Client: A lone tryptophan sits in a loop at the site on my target, an OmpA-like domain-containing protein.

The target: MFFNWDRSDITPEAASVLNNAISAYQNCGNASVMLAGYTDRSGTVQYNLGLAARRNASVRQYMTGRGIPDARISSEAFGEANPRVPTADGVRELQNRRVEITYGPGSGM

The starting minibinder: MVKVKFKSKRLADLFLEKLNEYYGDEPVEIYLIHDKFSGNHYVILNEEEDFEEFKKKVEKIVKEVLN

Predicted complex (target, then binder):
């Protein structure tokens, strides 16, 4: 399944890295995944929460479709909360427009 | 679409800081991926415009970070 970034889609480059996580899980069986979706403050809080949740869901769906159990994936949509770079409301910030994905032993605690 | 690999979170953070300093107004979305098995940090950048020019900008920043 193939997605575009500006619509919460997974790109081929992201898929390539996520496939490494899937292979590690299949070989080890002890991997966990954590997804954290963020936006900057240029949209409304409700809009940004929805966008972050959709991005998290796309990654989760990709991974479960490839054999990672849903119970091994933790996710939270922060929207514009917990910014990497604190900004005023309405401010665009590249470093805040992100999805953070961590996989490995004990990830997603 | 551009993928960059860093051996540490510090290098990835420095890269993002420089990227924002130079190109913060670009319509760019970021995936930050931490692979705890390898210790690698990946930065994946999605942009809507001229990919070839964006790639050159990213490569220039990468060289600055690693130097």
């Amino acid at each position: 399944m193939f997605f575009n970034w500006d619509r919460s889609d997974i790109t081929p480059e992201a898929a390539s890295v996520l496939n490494n996580a899937i292979s590690a899980y299949q070989n080890c069986g002890n991997a966990s995944v954590m997804l954290a979706g963020y936006t900057d403050r240029s949209g409304t809080v409700q809009y940004n929460l929805g966008l972050a949740a959709r991005r998290n869901a796309s990654v989760r769906q990709y991974m479960t479709g490839r054999g990672i159990p849903d119970a091994r994936i933790s996710s939270e949509a922060f929207g514009e909360a917990n910014p990497r770079v604190p900004t005023a409301d309405g401010v665009r910030e590249l470093q805040n427009r992100r999805v953070e994905i961590t996989y490995g032993p004990g990830s997603g605690m | 679409m551009v993928k960059v690999k860093f051996k540490s979170k510090r290098l990835a953070d420095l890269f993002l800081e420089k990227l924002n300093e130079y190109y913060g107004d670009e319509p760019v979305e970021i995936y930050l991926i931490h692979d705890k098995f390898s210790g690698n940090h990946y930065v994946i950048l999605n942009e809507e415009e001229d990919f070839e020019e964006f790639k050159k900008k990213v490569e220039k920043i990468v060289k600055e970070v690693l130097n």

Consultant: Every structure and outcome here is a computer prediction, not a measurement. The binder's second strand pairs with the target strand running from Arg98 to Gly104. Residues are the binder's unless I assign them to the target.

Client: Tell me whether Lys3 to Tyr, Leu16 to Tyr and Lys36 to Glu leave binding better or worse.

Consultant: Worse, by prediction. Originally Lys3 touches target Glu13, Leu16 meets target Gln95, and Lys36 hydrogen-bonds to the backbone of target Tyr103 and Pro105. The variant has no reliable placement, so the cause is unclear. The starting design remains the current lead.

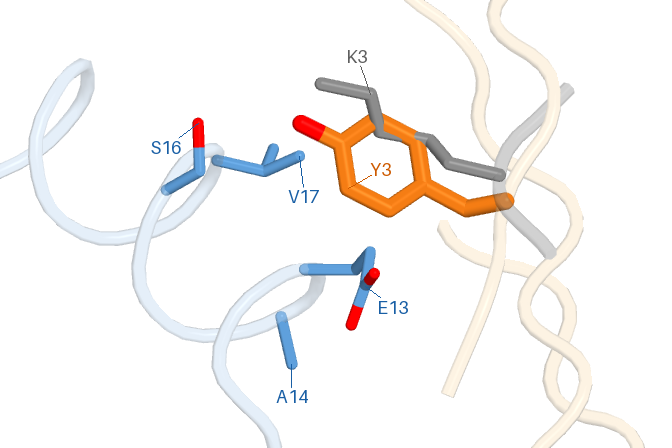
Lys3 to Tyr on the earlier pose near target Glu13, with the old side chain gray, the new orange and target residues blue. Only one of the repeated predictions is pictured each time, with dashes for its possible hydrogen bonds; some don't hold up in repeat predictions, and the text doesn't count them.

Client: Are Lys9 to Arg, Leu19 to Thr, Ile30 to Pro and Ile44 to Thr likely to strengthen binding?

Consultant: No, they are expected to weaken it. Ile30 makes backbone hydrogen bonds with target Arg97 and Val99. Proline lacks an amide hydrogen and could disrupt that pairing, though the new pose is uncertain and any of the substitutions could contribute.

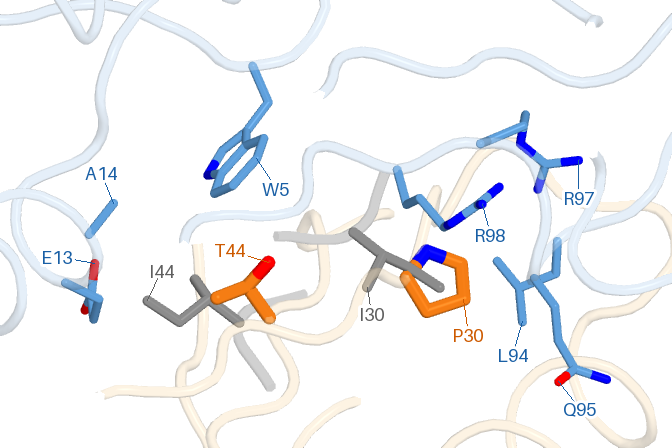
Ile30 to Pro and Ile44 to Thr on the earlier pose, near target Arg97 and Ala14.

Client: Does Tyr31 to His with Asn46 to Leu improve binding, or is it a liability?

Consultant: It's a predicted liability. Tyr31, on the second strand, rests against target Ala14 and Val99, while Asn46 has no steady partner. Smaller, more polar histidine may cover that patch poorly, but no dependable pose shows this.

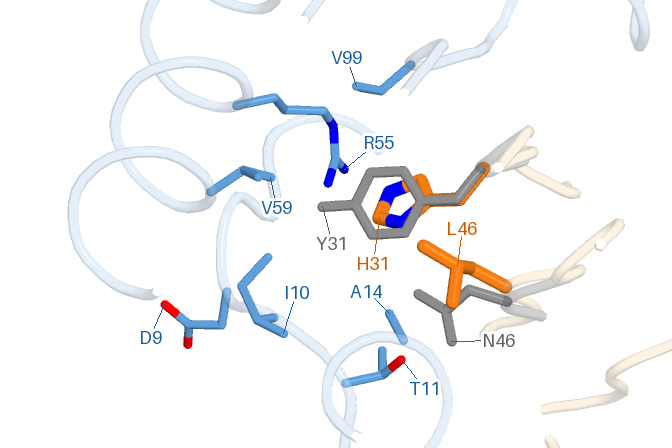
Tyr31 to His and Asn46 to Leu, with target Ala14, Val59 and Val99.

Client: Would Leu19 to Gly, Glu26 to Lys, Ile44 to Ser and Glu48 to Tyr be a step backward?

Consultant: Yes, modelled binding worsens. Leu19 lies against target Leu94, and Ile44 against target Glu13 and Ala14. Glycine and serine plausibly give up that hydrophobic packing, although the variant cannot be placed with confidence.

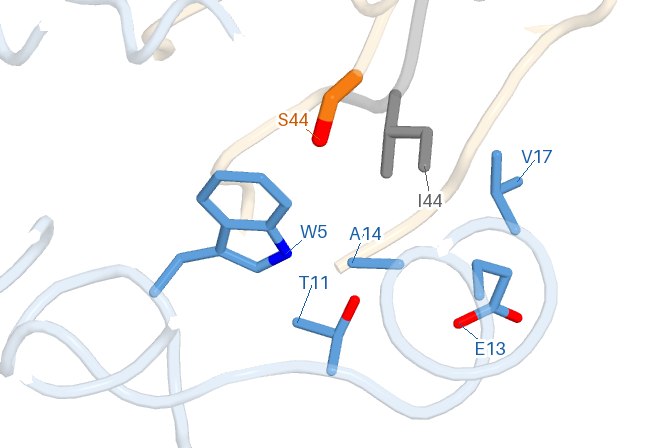
Ile44 to Ser on the earlier pose, near target Glu13 and Ala14.

Client: Do Gly24 to Val and Ile33 to Val leave binding better or worse?

Consultant: Better, in the prediction, so both enter the current lead. Loop residue Gly24 only grazes the target, whereas Val24 meets target Arg92 and Glu93 and makes a backbone hydrogen bond to target Arg97. Val33 keeps target Ile101 but loses target Val17 and Tyr103. The loop looks the likelier source of the gain, though neither substitution is isolated.

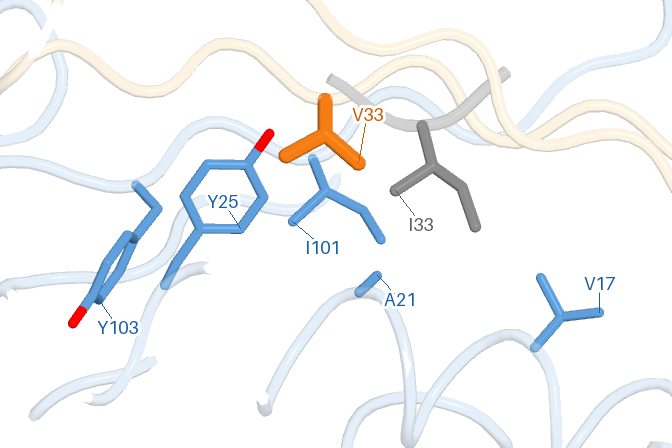
Ile33 to Val, with target Val17, Ile101 and Tyr103.

Client: Are Glu17 to Lys, Tyr23 to Val and Phe37 to Ile likely to strengthen binding?

Consultant: No, predicted binding weakens. Positions 17 and 23 only brush the target either way. Ile37 picks up target Ala24 but loses the phenyl ring's contacts with target Ala31, Tyr103 and Pro105, suggesting that this surface suits a broad aromatic group.

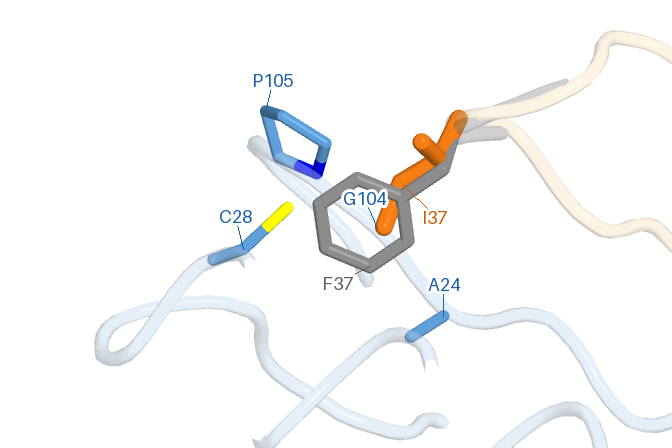
Phe37 to Ile, overlaid on the new pose near target Ala24, Cys28 and Gly104.

Client: Does Asp25 to Arg improve binding, or is it a liability?

Consultant: It's a liability, as computed. Asp25 forms a salt bridge from its loop to target Arg92, while arginine finds no lasting contact. Replacing an attraction with like charges probably explains it.

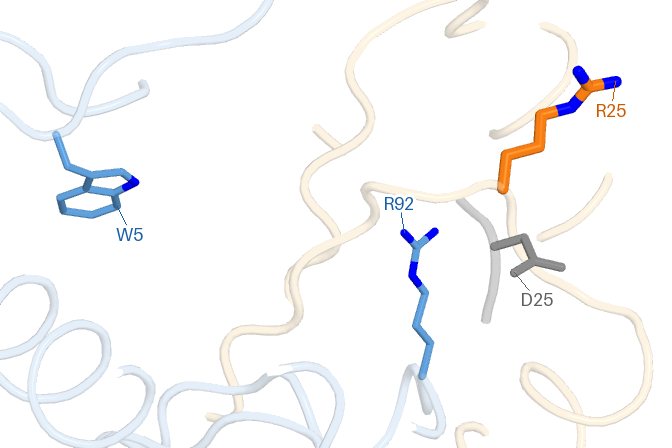
Asp25 to Arg, with target Arg92 and Trp5.

Client: Would Leu16 to Lys, Asn20 to Leu, Val24 to Thr and Leu32 to Glu be a step backward?

Consultant: Yes, predicted binding worsens greatly. Asn20 hydrogen-bonds to target Glu93 and Leu94, which a leucine side chain cannot do. Leu32 lies against target Glu100, which might repel glutamate. Without a trustworthy pose, both explanations are tentative.

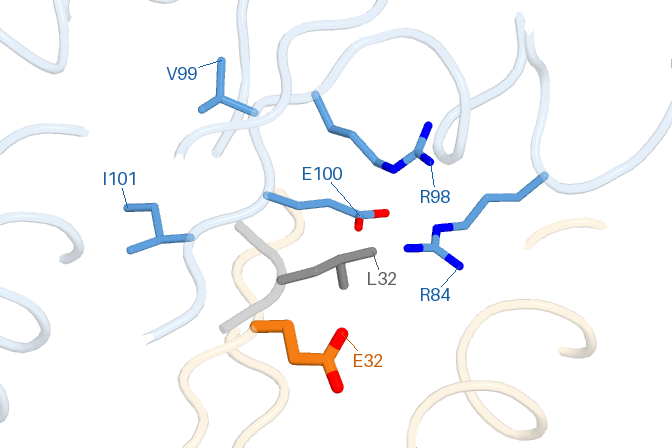
Leu32 to Glu, with target Arg84, Arg98 and Glu100.

Client: Tell me whether Ile44 to Trp binds better or worse than the current lead.

Consultant: Worse, by prediction. Both side chains reach from the third strand to target Val17, so the larger ring adds no partner, and Val24 loses target Glu93. Tryptophan may be too bulky here.

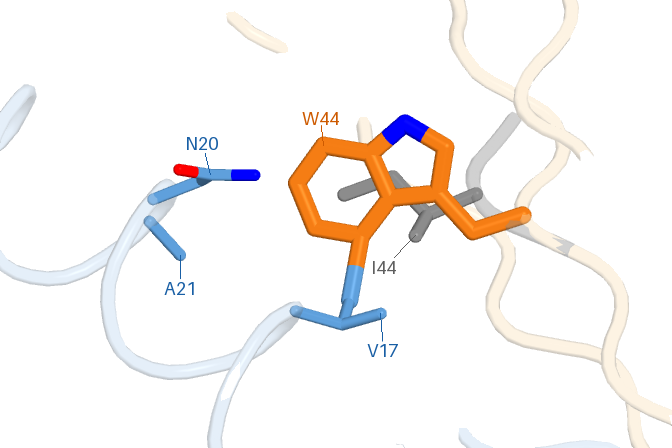
Ile44 to Trp, with target Val17, Asn20 and Ala21.

Client: Are Lys3 to Val, His34 to Phe, Lys36 to Glu and Asn46 to Tyr likely to strengthen binding?

Consultant: Yes, that is the prediction, and all four carry forward. Val3 meets target Glu13 and Ala14, where the lysine had drifted out of contact. Phe34 keeps the strand pairing and adds target Thr102. Glu36 gains packing with target Tyr103 and Gly104 and a hydrogen bond to target Gly106, while position 46 moves from target Phe2 to Phe3. Lys36 to Glu also appears in the losing first trial, so a group's result cannot be assigned to each member.

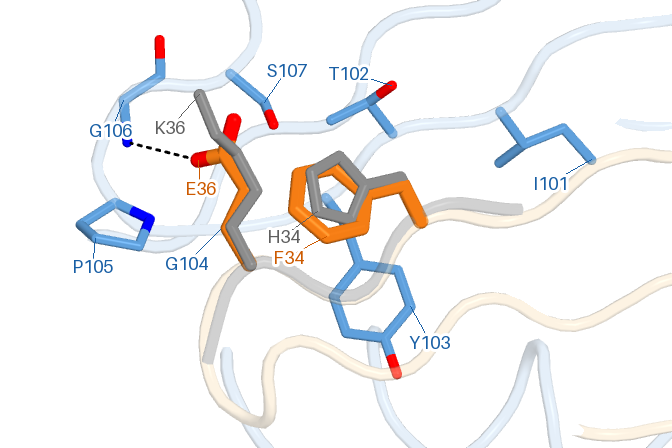
Lys36 to Glu and His34 to Phe, overlaid on the new pose near target Thr102 and Tyr103.

Client: Does Leu32 to Ile improve binding, or is it a liability?

Consultant: It's a modelled liability. Both residues touch target Arg98 and Glu100 and pair with target Val99 and Ile101, so the local contacts don't explain it.

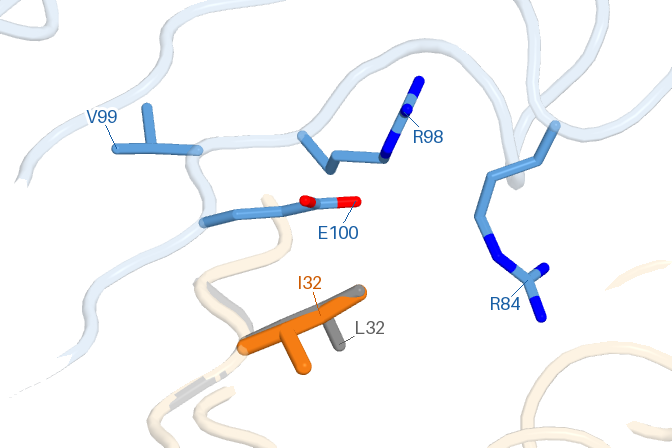
Leu32 to Ile, with target Arg98 and Glu100.

Client: Would Glu36 to Gln be a step backward?

Consultant: No, predicted binding more or less stands still, and Glu36 stays. Glutamine keeps the packing and backbone pairing but drops the hydrogen bond to target Gly106. Apparently neither that bond nor the charge matters much.

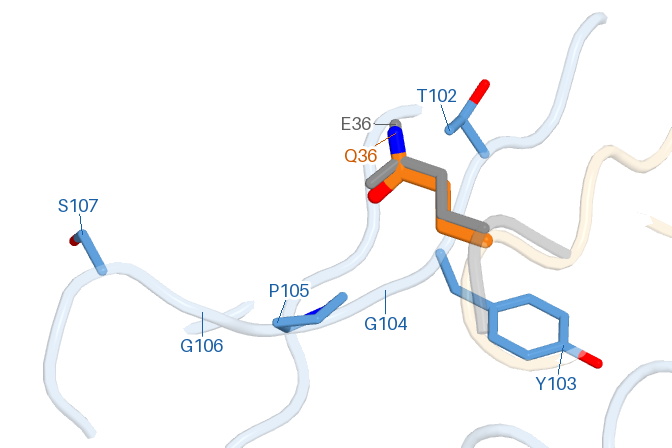
Glu36 to Gln, with target Tyr103 and Gly106.

Client: Do Leu16 to Arg and Leu32 to Ile leave binding better or worse?

Consultant: Far worse, as computed, with no credible pose. Ile32 alone costs less, which implicates Arg16. A long, charged side chain may fit badly where leucine extends from the helix to target Gln95.

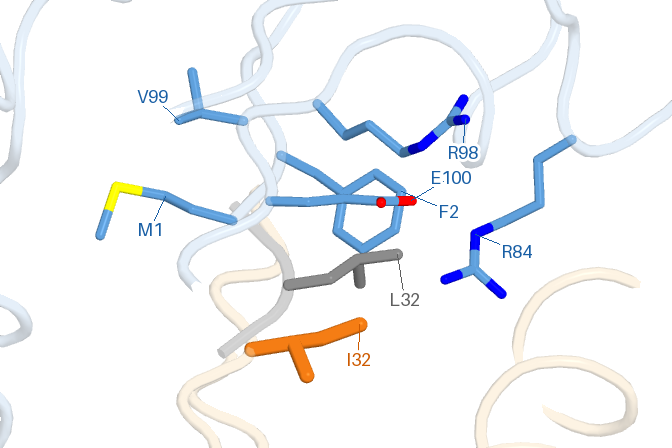
Leu32 to Ile, with target Arg84, Arg98 and Glu100.

Client: Are Asp13 to Leu and Tyr42 to Ala likely to strengthen binding?

Consultant: No, they are expected to weaken it sharply. Leucine cannot keep Asp13's salt bridge to target Arg84, and alanine lacks the ring that Tyr42 sets against target Val17. Either loss could matter, and the new arrangement is unresolved.

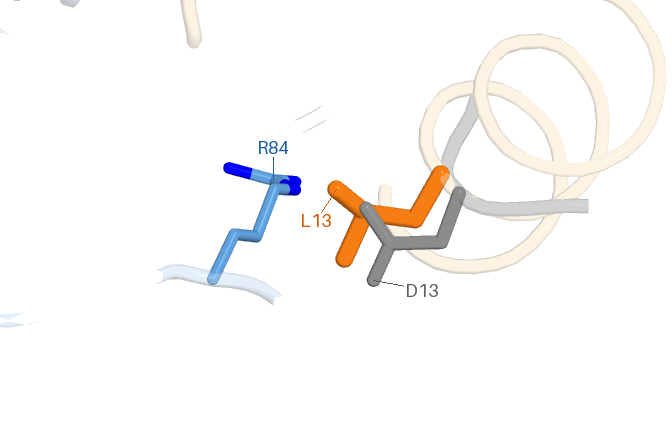
Asp13 to Leu on the earlier pose, beside target Arg84.

Client: Do Leu16 to Tyr, Ile30 to Leu and Leu32 to Ile improve binding, or are they a liability?

Consultant: They're a large predicted liability. Tyr16 and Ile32 both add contact with target Arg84, but position 30 loses target Leu94 and Asp25 loses its bridge to target Arg92. The strand pairing survives, so altered side-chain shapes may be unsettling the neighboring loop.

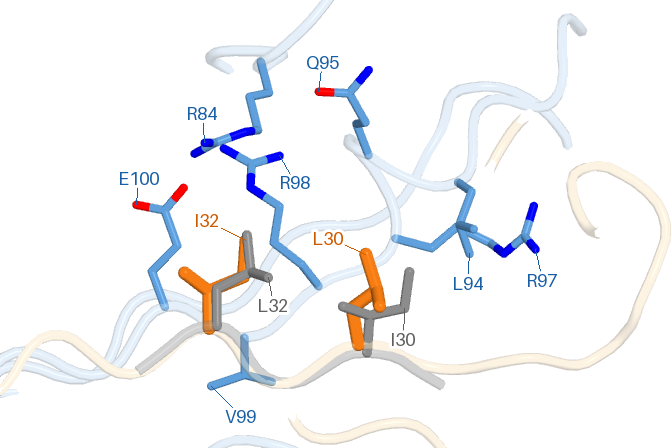
Leu32 to Ile and Ile30 to Leu, with target Arg84, Leu94 and Arg98.

Client: Would Ala12 to Val, Val28 to Ser and Leu32 to Met be a step backward?

Consultant: No, a predicted step forward, and all three join the current lead. Position 12 has no steady target contact either way. Ser28 trades packing against target Leu94 for backbone hydrogen bonds to target Arg55 and Arg97. Met32 keeps leucine's contacts and adds target Arg84. Its flexibility may suit these long target side chains, but its share of the gain is unknown.

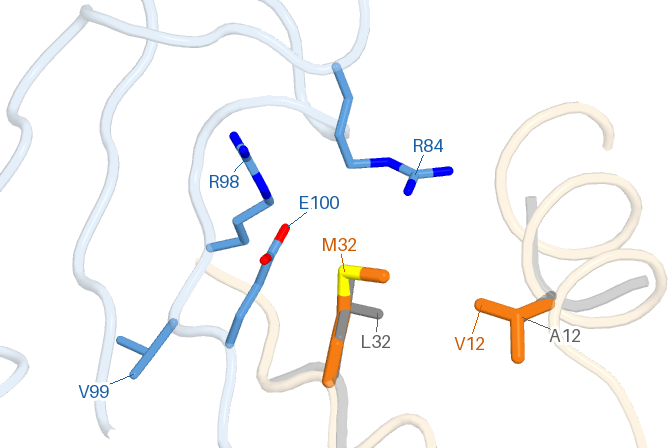
Leu32 to Met and Ala12 to Val, with target Arg84 and Glu100.

Client: Tell me whether Ile44 to Leu leaves binding better or worse.

Consultant: Better, as modelled, and it is kept. Isoleucine by now only skims target Ala14 and Val17, whereas leucine settles against both and against target Trp5, the lone tryptophan. Branching farther from the backbone seems to fit this hydrophobic patch more closely.

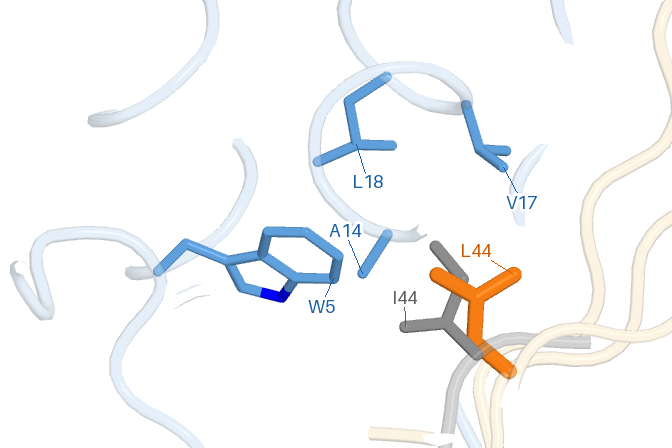
Ile44 to Leu, with target Trp5, Ala14 and Val17.

Client: Are Pro27 to Asn, Met32 to Gly, Leu44 to Thr and Tyr46 to Lys likely to strengthen binding?

Consultant: No, predicted binding is much weaker. The replaced residues cover target Leu94, Glu100, Trp5 and Phe3, respectively. Lost packing and a glycine-loosened strand are plausible causes, but no convincing pose emerges.

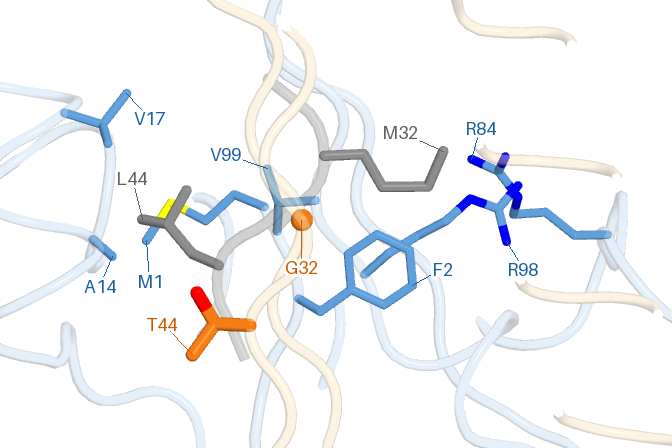
Met32 to Gly and Leu44 to Thr, with target Arg84, Ala14 and Val17.

Client: Which design comes out best?

Consultant: The one from the Ile44 to Leu trial, predicted to bind far better than the start, with a confidently modelled interface. It also carries Val3, Val12, Val24, Ser28, Met32, Val33, Phe34, Glu36 and Tyr46.

Its sequence: MVVVKFKSKRLVDLFLEKLNEYYVDEPSEIYMVFDEFSGNHYVLLYEEEDFEEFKKKVEKIVKEVLN

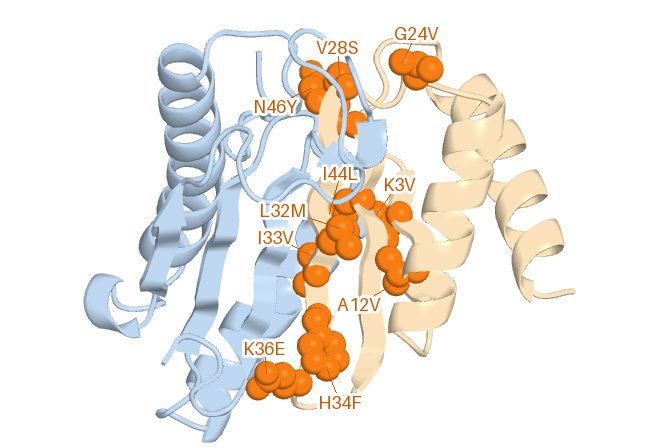
The final complex, with the target pale blue, the binder pale orange and changed side chains as orange spheres.

Client: So what does this target want from a binder?

Consultant: The predictions favor backbone pairing through positions 30, 32, 34 and 36, with isoleucine at 30 and methionine or leucine at 32. They favor leucine at 44 against target Trp5, Ala14 and Val17, and an acid at 25 facing target Arg92. Glutamate and glutamine serve about equally at 36.

With less certainty, because the substitutions come in groups, they favor aromatics at 31, 37 and 42, leucine at 16, valine at 24 and an acid at 13 facing target Arg84. They argue against arginine at 25, isoleucine at 32 and tryptophan at 44, and probably against positive charge at 16, small polar residues at 44, and proline or glycine in the pairing strand.